The target was an alpha/beta hydrolase from Flavobacterium oreochromis.

Target sequence (possibly a single domain of the protein): MSSSLPKDYKFNFEIPLEEKFIPSFDGAVQHGLLFKVSKPKGIIFYLHGNAGNVLTWGGISKFYCSLGYDLFILDYRSFGKSDGVIQGEEQMLKDIEIVYNSVSKSYEKKI

Starting nanobody (VHH), numbered sequentially along the chain: EVQLVESGGGVVQPGGSLRLSCVASRIIVRYNAMAWYRQTPGNQRDWLATINRYDIRVYADSVKGRFTVSRDNAKNTVYLQMNSLRPEDTALYYCRDINLGYWGQGTLVTVSS

Folding the sequences together gives this model.
Amino acid sequence: MSSSLPKDYKFNFEIPLEEKFIPSFDGAVQHGLLFKVSKPKGIIFYLHGNAGNVLTWGGISKFYCSLGYDLFILDYRSFGKSDGVIQGEEQMLKDIEIVYNSVSKSYEKKI
Amino acid sequence: EVQLVESGGGVVQPGGSLRLSCVASRIIVRYNAMAWYRQTPGNQRDWLATINRYDIRVYADSVKGRFTVSRDNAKNTVYLQMNSLRPEDTALYYCRDINLGYWGQGTLVTVSS
């Protein structure tokens, strides 16, 4: 399964999006896509499966954004444009917590 | 074998500047996330700054506005420009390839009168 993307890859999904690059506790930069609707009810923080990356999973944005939510899809470290190596569950949970707090802080409803 | 060699450390007065260099061999810095860390005795290495393969530059809050990470792909070298240095910046500074997990051996920076 592909876990890496070229430096200049541009995402071409129907829903407007922003790329987010967020440093984790050890300086590894985590990447994800924030899909945005005009008046979001809240944000869905989506943790994809072990296969693929945000390009593979980005297509779900049509469904979740049609429900009126912004959607953030995170690539775990070493996937897609995310840096670092996977060394264990505790490390990945720290990554997830840091990115979640960074992305969700402005939303009232978080899923 | 992969080597990361830091240099440019030294003694400087508070308010001064230093530029650290990290020369890499057997890896290409352009393709990797490269980062700087520092360590004081008895403590863990603290992350300071990262430049990744997408030219995204990120900094720890303690050094934002004072430190700048950069690289020169032709020289296979990563830099840390340190300005407005303070006594608490005294530490052993390390370069790391985050993607492959390699560390340099460190260069000492001392900030004192």

All structures and all effects on binding described here were predicted computationally, and none was measured.

## Round 1: N32D and V58P

The binder received two substitutions, N32D in CDR1 and V58P in CDR2. N32 had no stable contact with the target, whereas V58 lay against target P23 and V29. The pair was predicted to improve binding, and this variant became the parent sequence. D32 also lacked a stable contact, and P58 met the same residues as the valine. Proline may have stiffened the backbone while preserving a nonpolar contact, but the gain could not be assigned to either substitution.

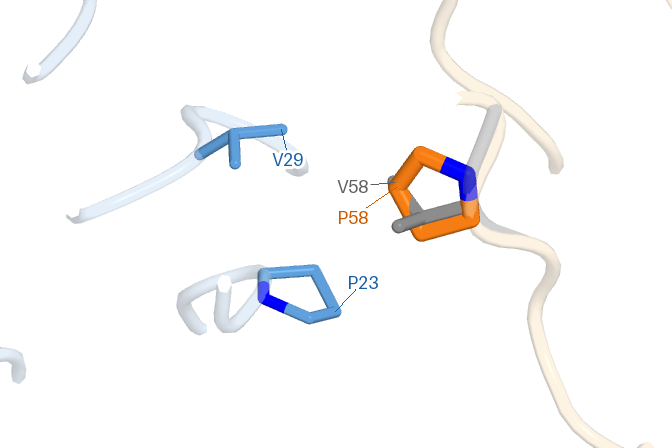
V58P near target P23 and V29, with the old side chain in gray, the new one in orange and target residues in blue. Throughout, dashed lines are the polar contacts of just the one model drawn; the text counts only contacts that most of the models share.

## Round 2: T50L

T50L replaced a CDR2 threonine that hydrogen-bonded to the backbone of target G27. The variant was a much poorer predicted binder, and the parent sequence was kept. No reliable binding geometry emerged. Leucine lacks a hydroxyl and is larger, so it probably both removed the bond and crowded the target backbone.

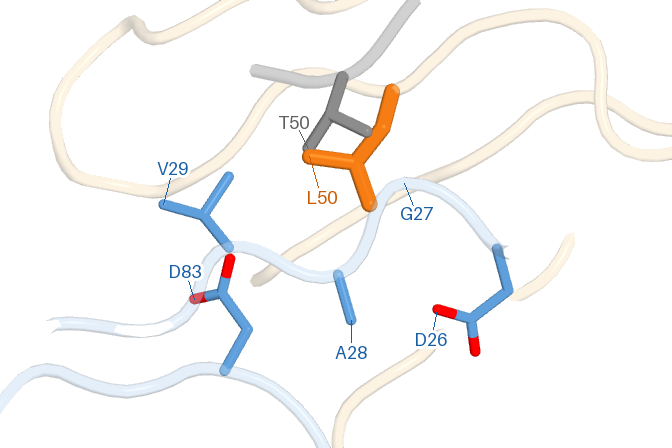
T50L with target D26, G27, A28, V29 and D83.

## Round 3: N52Y

In CDR2, N52 rested against target D83 and hydrogen-bonded to it. N52Y was predicted to be severely damaging and was discarded. The binder could no longer be placed with confidence, perhaps because the ring did not fit where a short amide had met the aspartate.

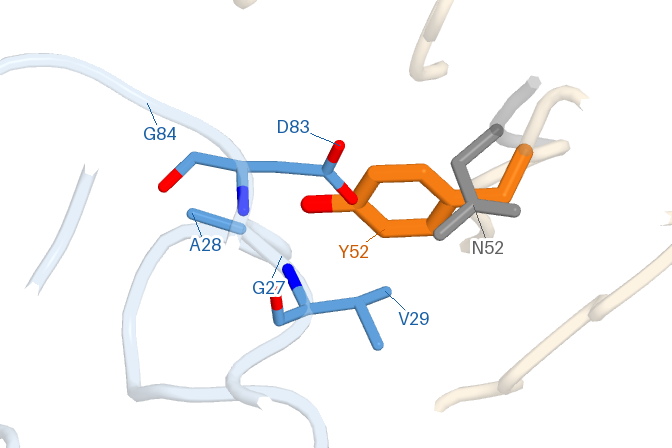
N52Y, overlaid on the parent pose, with target G27, A28, V29, D83 and G84.

## Round 4: I56M

I56M altered the CDR2 side chain that contacted the ring of target F21. The modelled interaction became weaker, so isoleucine stayed. M56 still reached F21, leaving no lost contact to explain the result, although a flexible methionine may pack less snugly than a branched isoleucine.

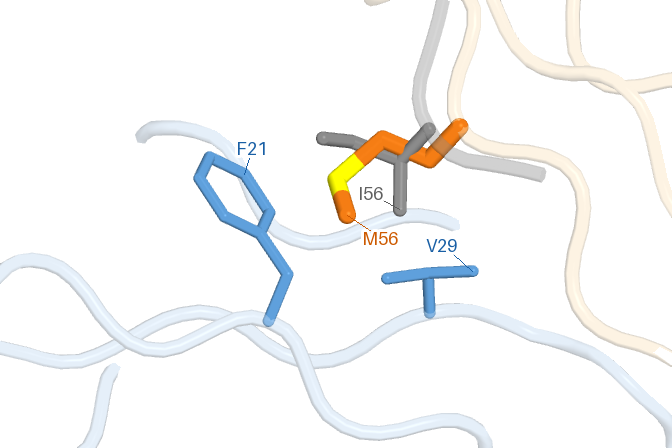
I56M with target F21 and V29.

## Round 5: I98E

The CDR3 residue I98, which sat against target G27 and A28, underwent the substitution I98E. The modelled interface deteriorated sharply, and the change was dropped. The pose was left uncertain. A carboxylate probably suited this small, nonpolar patch poorly, particularly with the acidic target D26 next to it.

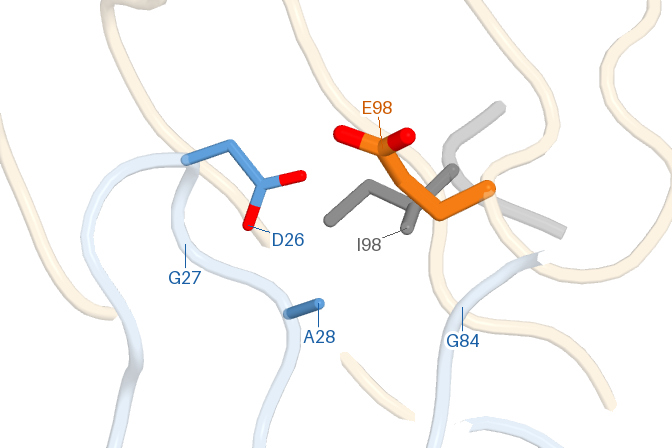
I98E with target D26, G27, A28 and G84.

## Round 6: I56Y and I98T

I56Y was combined with I98T, changing the isoleucines that contacted target F21 and target G27 and A28, respectively. Together they were predicted to impair binding greatly, and neither was retained. No dependable complex was obtained. Extra bulk at binder position 56 or reduced nonpolar surface at 98 could have been responsible.

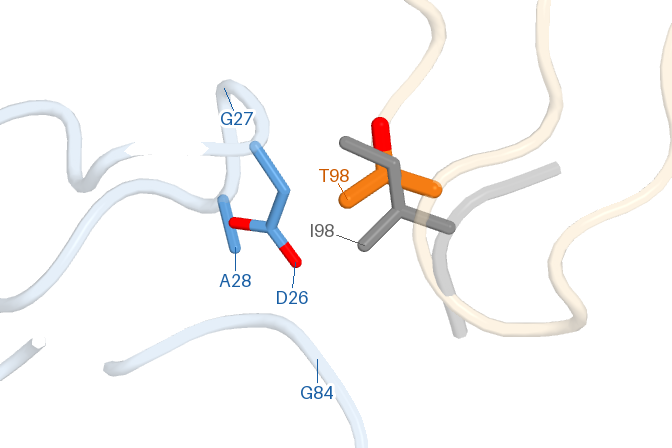
I98T with target D26, G27, A28 and G84.

## Round 7: N52Q

N52Q lengthened by one methylene the binder side chain that hydrogen-bonded to target D83. Predicted binding fell steeply, and the parent sequence stood. The model found no convincing placement for this variant. Since glutamine keeps the amide, this result and that for tyrosine suggested that side-chain length mattered here.

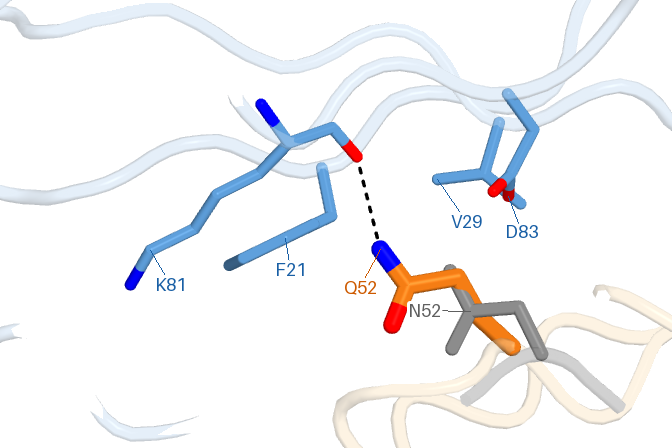
N52Q with target F21, V29, K81 and D83.

## Round 8: R53Y

R53Y changed a CDR2 arginine that had formed a salt bridge with target D83 in the starting design, but in the parent sequence only grazed target S4, K7, G80, K81 and D83. The substitution was predicted to be advantageous and was carried forward.

Y53 lay against target K7. Binder Y54 gained a hydrogen bond to the K7 backbone and contact with target F21, while binder T50 settled against target G27. In exchange, binder Y37 lost its bond to the target D26 backbone, and binder W47 and N52 lost their packing with target P23 and D83, respectively. An aromatic ring probably suited the lysine's aliphatic stem better than another positive side chain did.

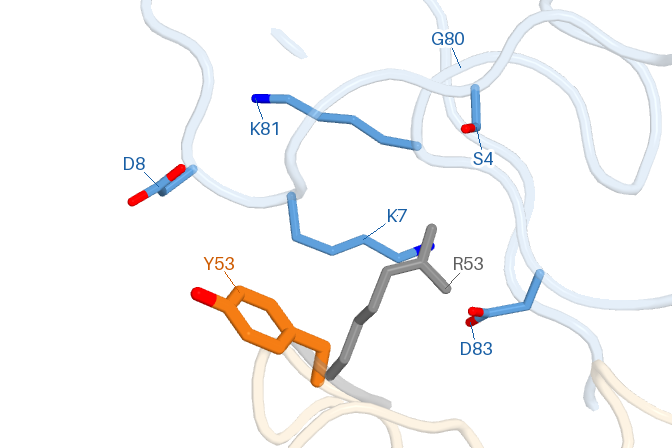
R53Y with target S4, K7, D8, G80, K81 and D83.

## Round 9: T50S and Y53D

T50S and Y53D were introduced together. Binder T50 had touched target G27 and bonded to its backbone, and binder Y53 had contacted target K7. The modelled interaction was far weaker, so both were rejected. The binding mode was unresolved. Serine kept a hydroxyl and aspartate offered a charge complementary to lysine, but each removed nonpolar surface, and either loss may have been costly.

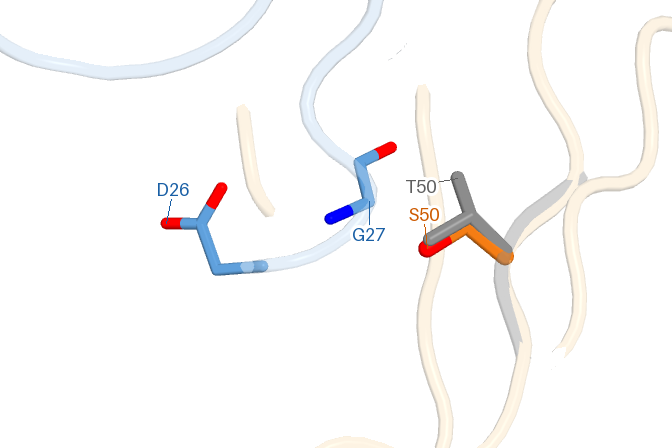
T50S, overlaid on the parent pose, with target D26 and G27.

## Round 10: I98Y

I98Y replaced the CDR3 isoleucine, which at this stage contacted target A28. The modelled interface improved, making this variant the new parent sequence.

Y98 kept the A28 contact, extended across target D26 and hydrogen-bonded to its backbone. The hydrogen bond of binder T50 moved from the backbone of target G27 to that of D26. At target D83, binder N52 regained its packing, while binder N99 lost its packing and hydrogen bond. Tyrosine likely helped by combining a broad uncharged surface with a hydroxyl able to bond to the backbone.

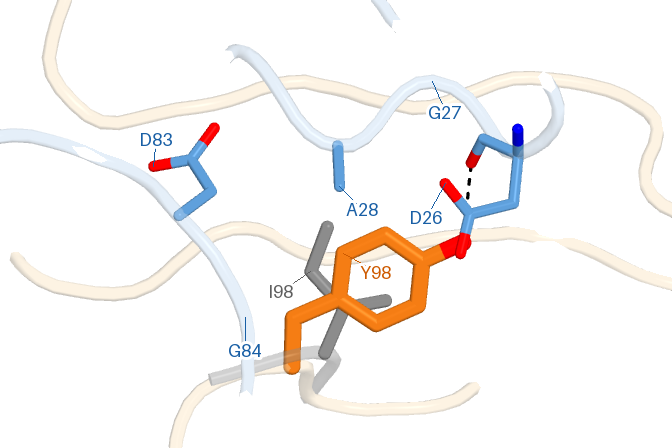
I98Y with target D26, G27, A28, D83 and G84.

## Round 11: T50I and N52I

T50I and N52I changed two hydrogen-bonding CDR2 residues, the first engaged with target D26 and G27 and the second with target D83. This was a far poorer predicted binder and was set aside. Its position on the target was unreliable. Neither isoleucine side chain could supply a hydrogen bond, a plausible cause, though their effects were not separated.

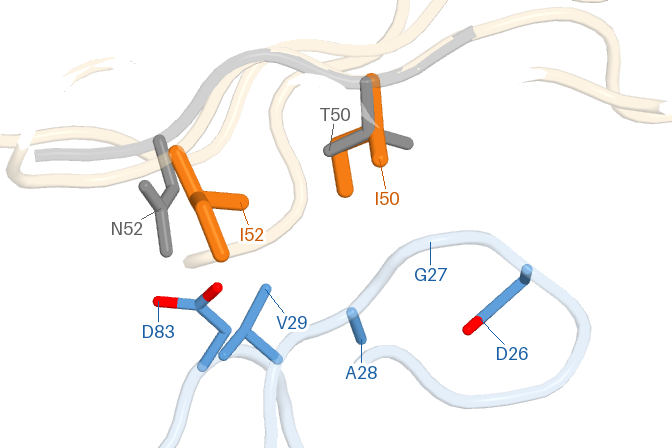
T50I and N52I, overlaid on the parent pose, with target D26, G27, A28, V29 and D83.

## Round 12: N99L

N99L affected a CDR3 residue that now only brushed target V85. It was predicted to impair binding, and asparagine was retained. L99 was just as peripheral, but binder N52 no longer packed against target D83. The effect may therefore have been indirect, with the added hydrophobic surface finding little to cover.

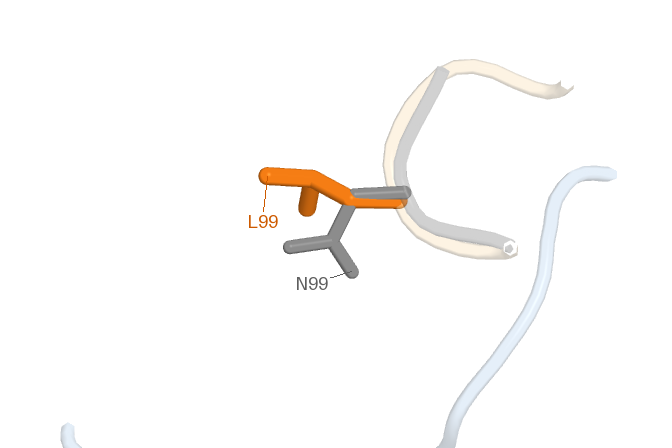
N99L, with no target residue close enough to be drawn.

## Round 13: Y54H

Y54 in CDR2 contacted target K7, F21 and K81 and hydrogen-bonded to the K7 backbone. With Y54H, the modelled interaction weakened greatly, and the parent sequence was unchanged. H54 preserved the bond and the contacts with K7 and F21 but did not reach K81. The larger tyrosine ring was probably needed to fill the space among these residues.

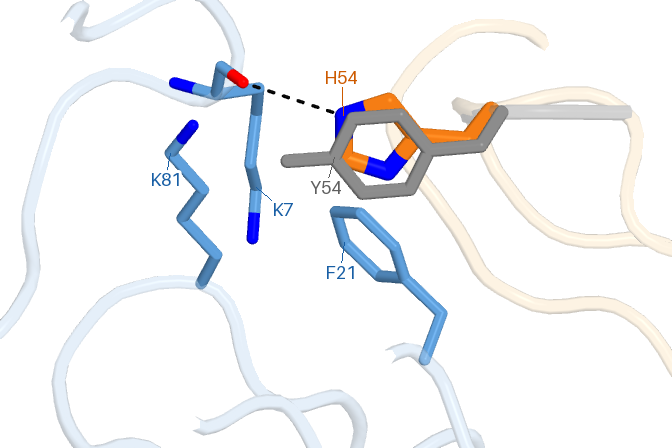
Y54H with target K7, F21 and K81.

## Round 14: Y54I and N99E

Y54I replaced the ring lying among target K7, F21 and K81, and N99E altered the marginal contact with target V85. The combination was predicted to be highly damaging and was not kept. No credible pose was produced. Loss of the ring would agree with the histidine result, but a new negative charge in the vicinity of target D83 may also have contributed.

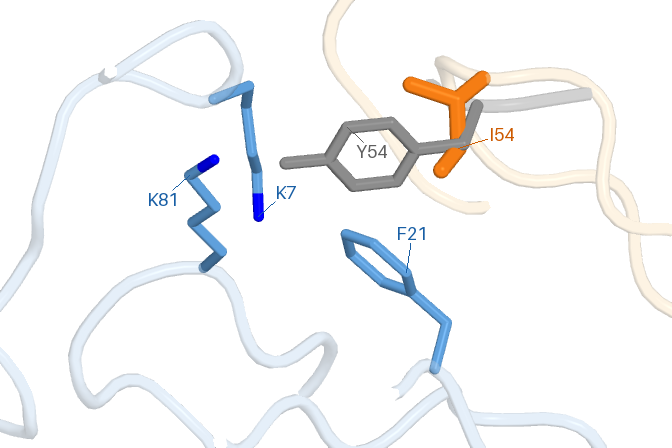
Y54I, overlaid on the parent pose, with target K7, F21 and K81.

## Round 15: Y31F

Y31F removed the hydroxyl from a CDR1 tyrosine with no persistent target contact. The modelled interface deteriorated severely, so tyrosine remained. The variant could not be positioned reliably, which the contacts did not explain. The hydroxyl may have supported the binder's own loop structure.

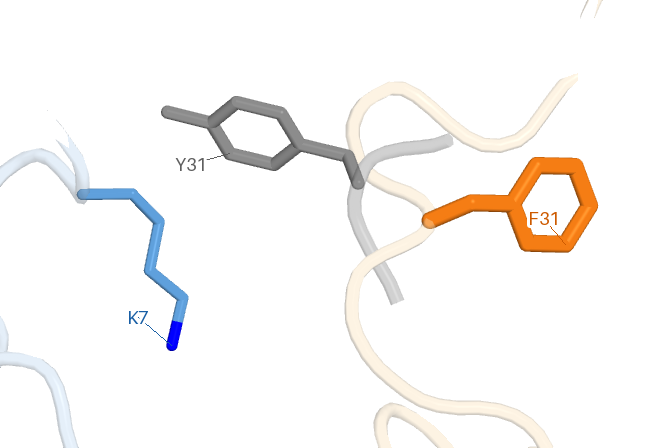
Y31F, overlaid on the parent pose, with target K7.

## Round 16: P58N

P58N exchanged the CDR2 proline that lay against target P23 and G27. The result was a poorer predicted binder, and proline was kept. N58 still met P23 but lost G27. A polar, more flexible residue probably matched this nonpolar surface less well.

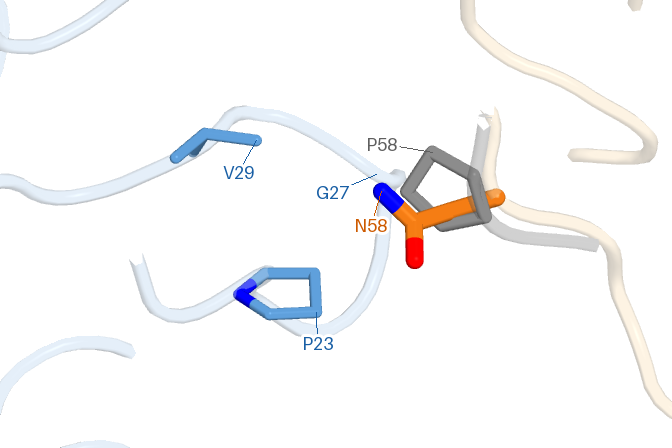
P58N with target P23, G27 and V29.

## Round 17: Y53R and Y98V

Y53R was paired with Y98V. Binder Y53 had contacted target K7, while binder Y98 had covered target D26 and A28 and bonded to the D26 backbone. Predicted binding was greatly impaired, and the parent sequence was retained.

The pose shifted. R53 formed a salt bridge with target D83, and V98 kept only A28. Binder W47 and T50 lost their interactions with target D26, instead contacting target P23 and bonding to the target G27 backbone, respectively, while binder Y37 bonded to the D26 backbone. This resembled the starting arrangement and suggested that the salt bridge could not compensate for removing both tyrosines.

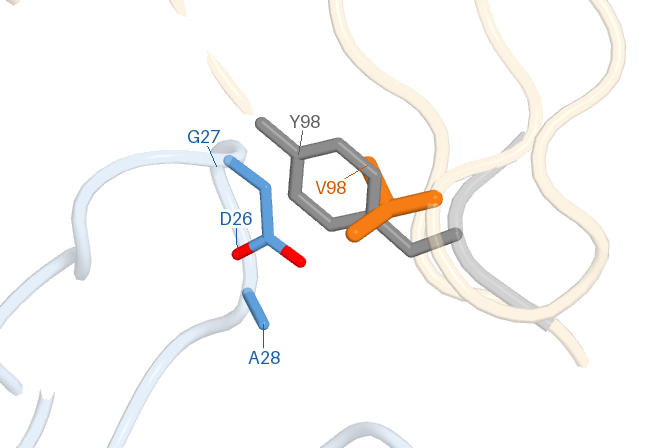
Y98V with target D26, G27 and A28, the parent binder being overlaid on the new pose.

## Resulting design

The best design was that of round 10, carrying N32D, R53Y, V58P and I98Y. It was a much better predicted binder than the starting nanobody, and its interface was modelled with confidence.

Final sequence: EVQLVESGGGVVQPGGSLRLSCVASRIIVRYDAMAWYRQTPGNQRDWLATINYYDIRPYADSVKGRFTVSRDNAKNTVYLQMNSLRPEDTALYYCRDYNLGYWGQGTLVTVSS

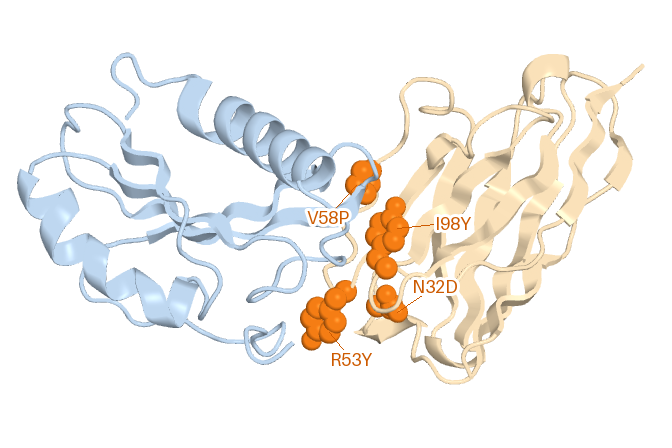
The final complex, with the target in pale blue, the binder in pale orange and side chains that differ from the start as orange spheres.

## What the predictions favored

The predictions favored tyrosines at binder positions 53 and 54 against target K7, with Y54 also spanning target F21 and K81, and another at 98 covering target D26 and A28. The D26 backbone was hydrogen-bonded by binder Y98, T50 and the framework residue W47. Short polar side chains were preferred at 50 and 52, namely threonine beside target D26 and G27 and asparagine at target D83, which binder A33 also contacted. Compact nonpolar residues suited the remaining surface, with binder I56 against target F21 and V29 and binder P58 against target P23 and G27.

The predictions disfavored larger or purely hydrophobic side chains at binder positions 50 and 52, a smaller ring at 54, methionine at 56, asparagine at 58 and a negative charge at 98. Tyrosine was preferred to arginine at 53, despite arginine's potential for a salt bridge. Binder Y31 and N99 were also best left unchanged, although they made little or no direct contact with the target.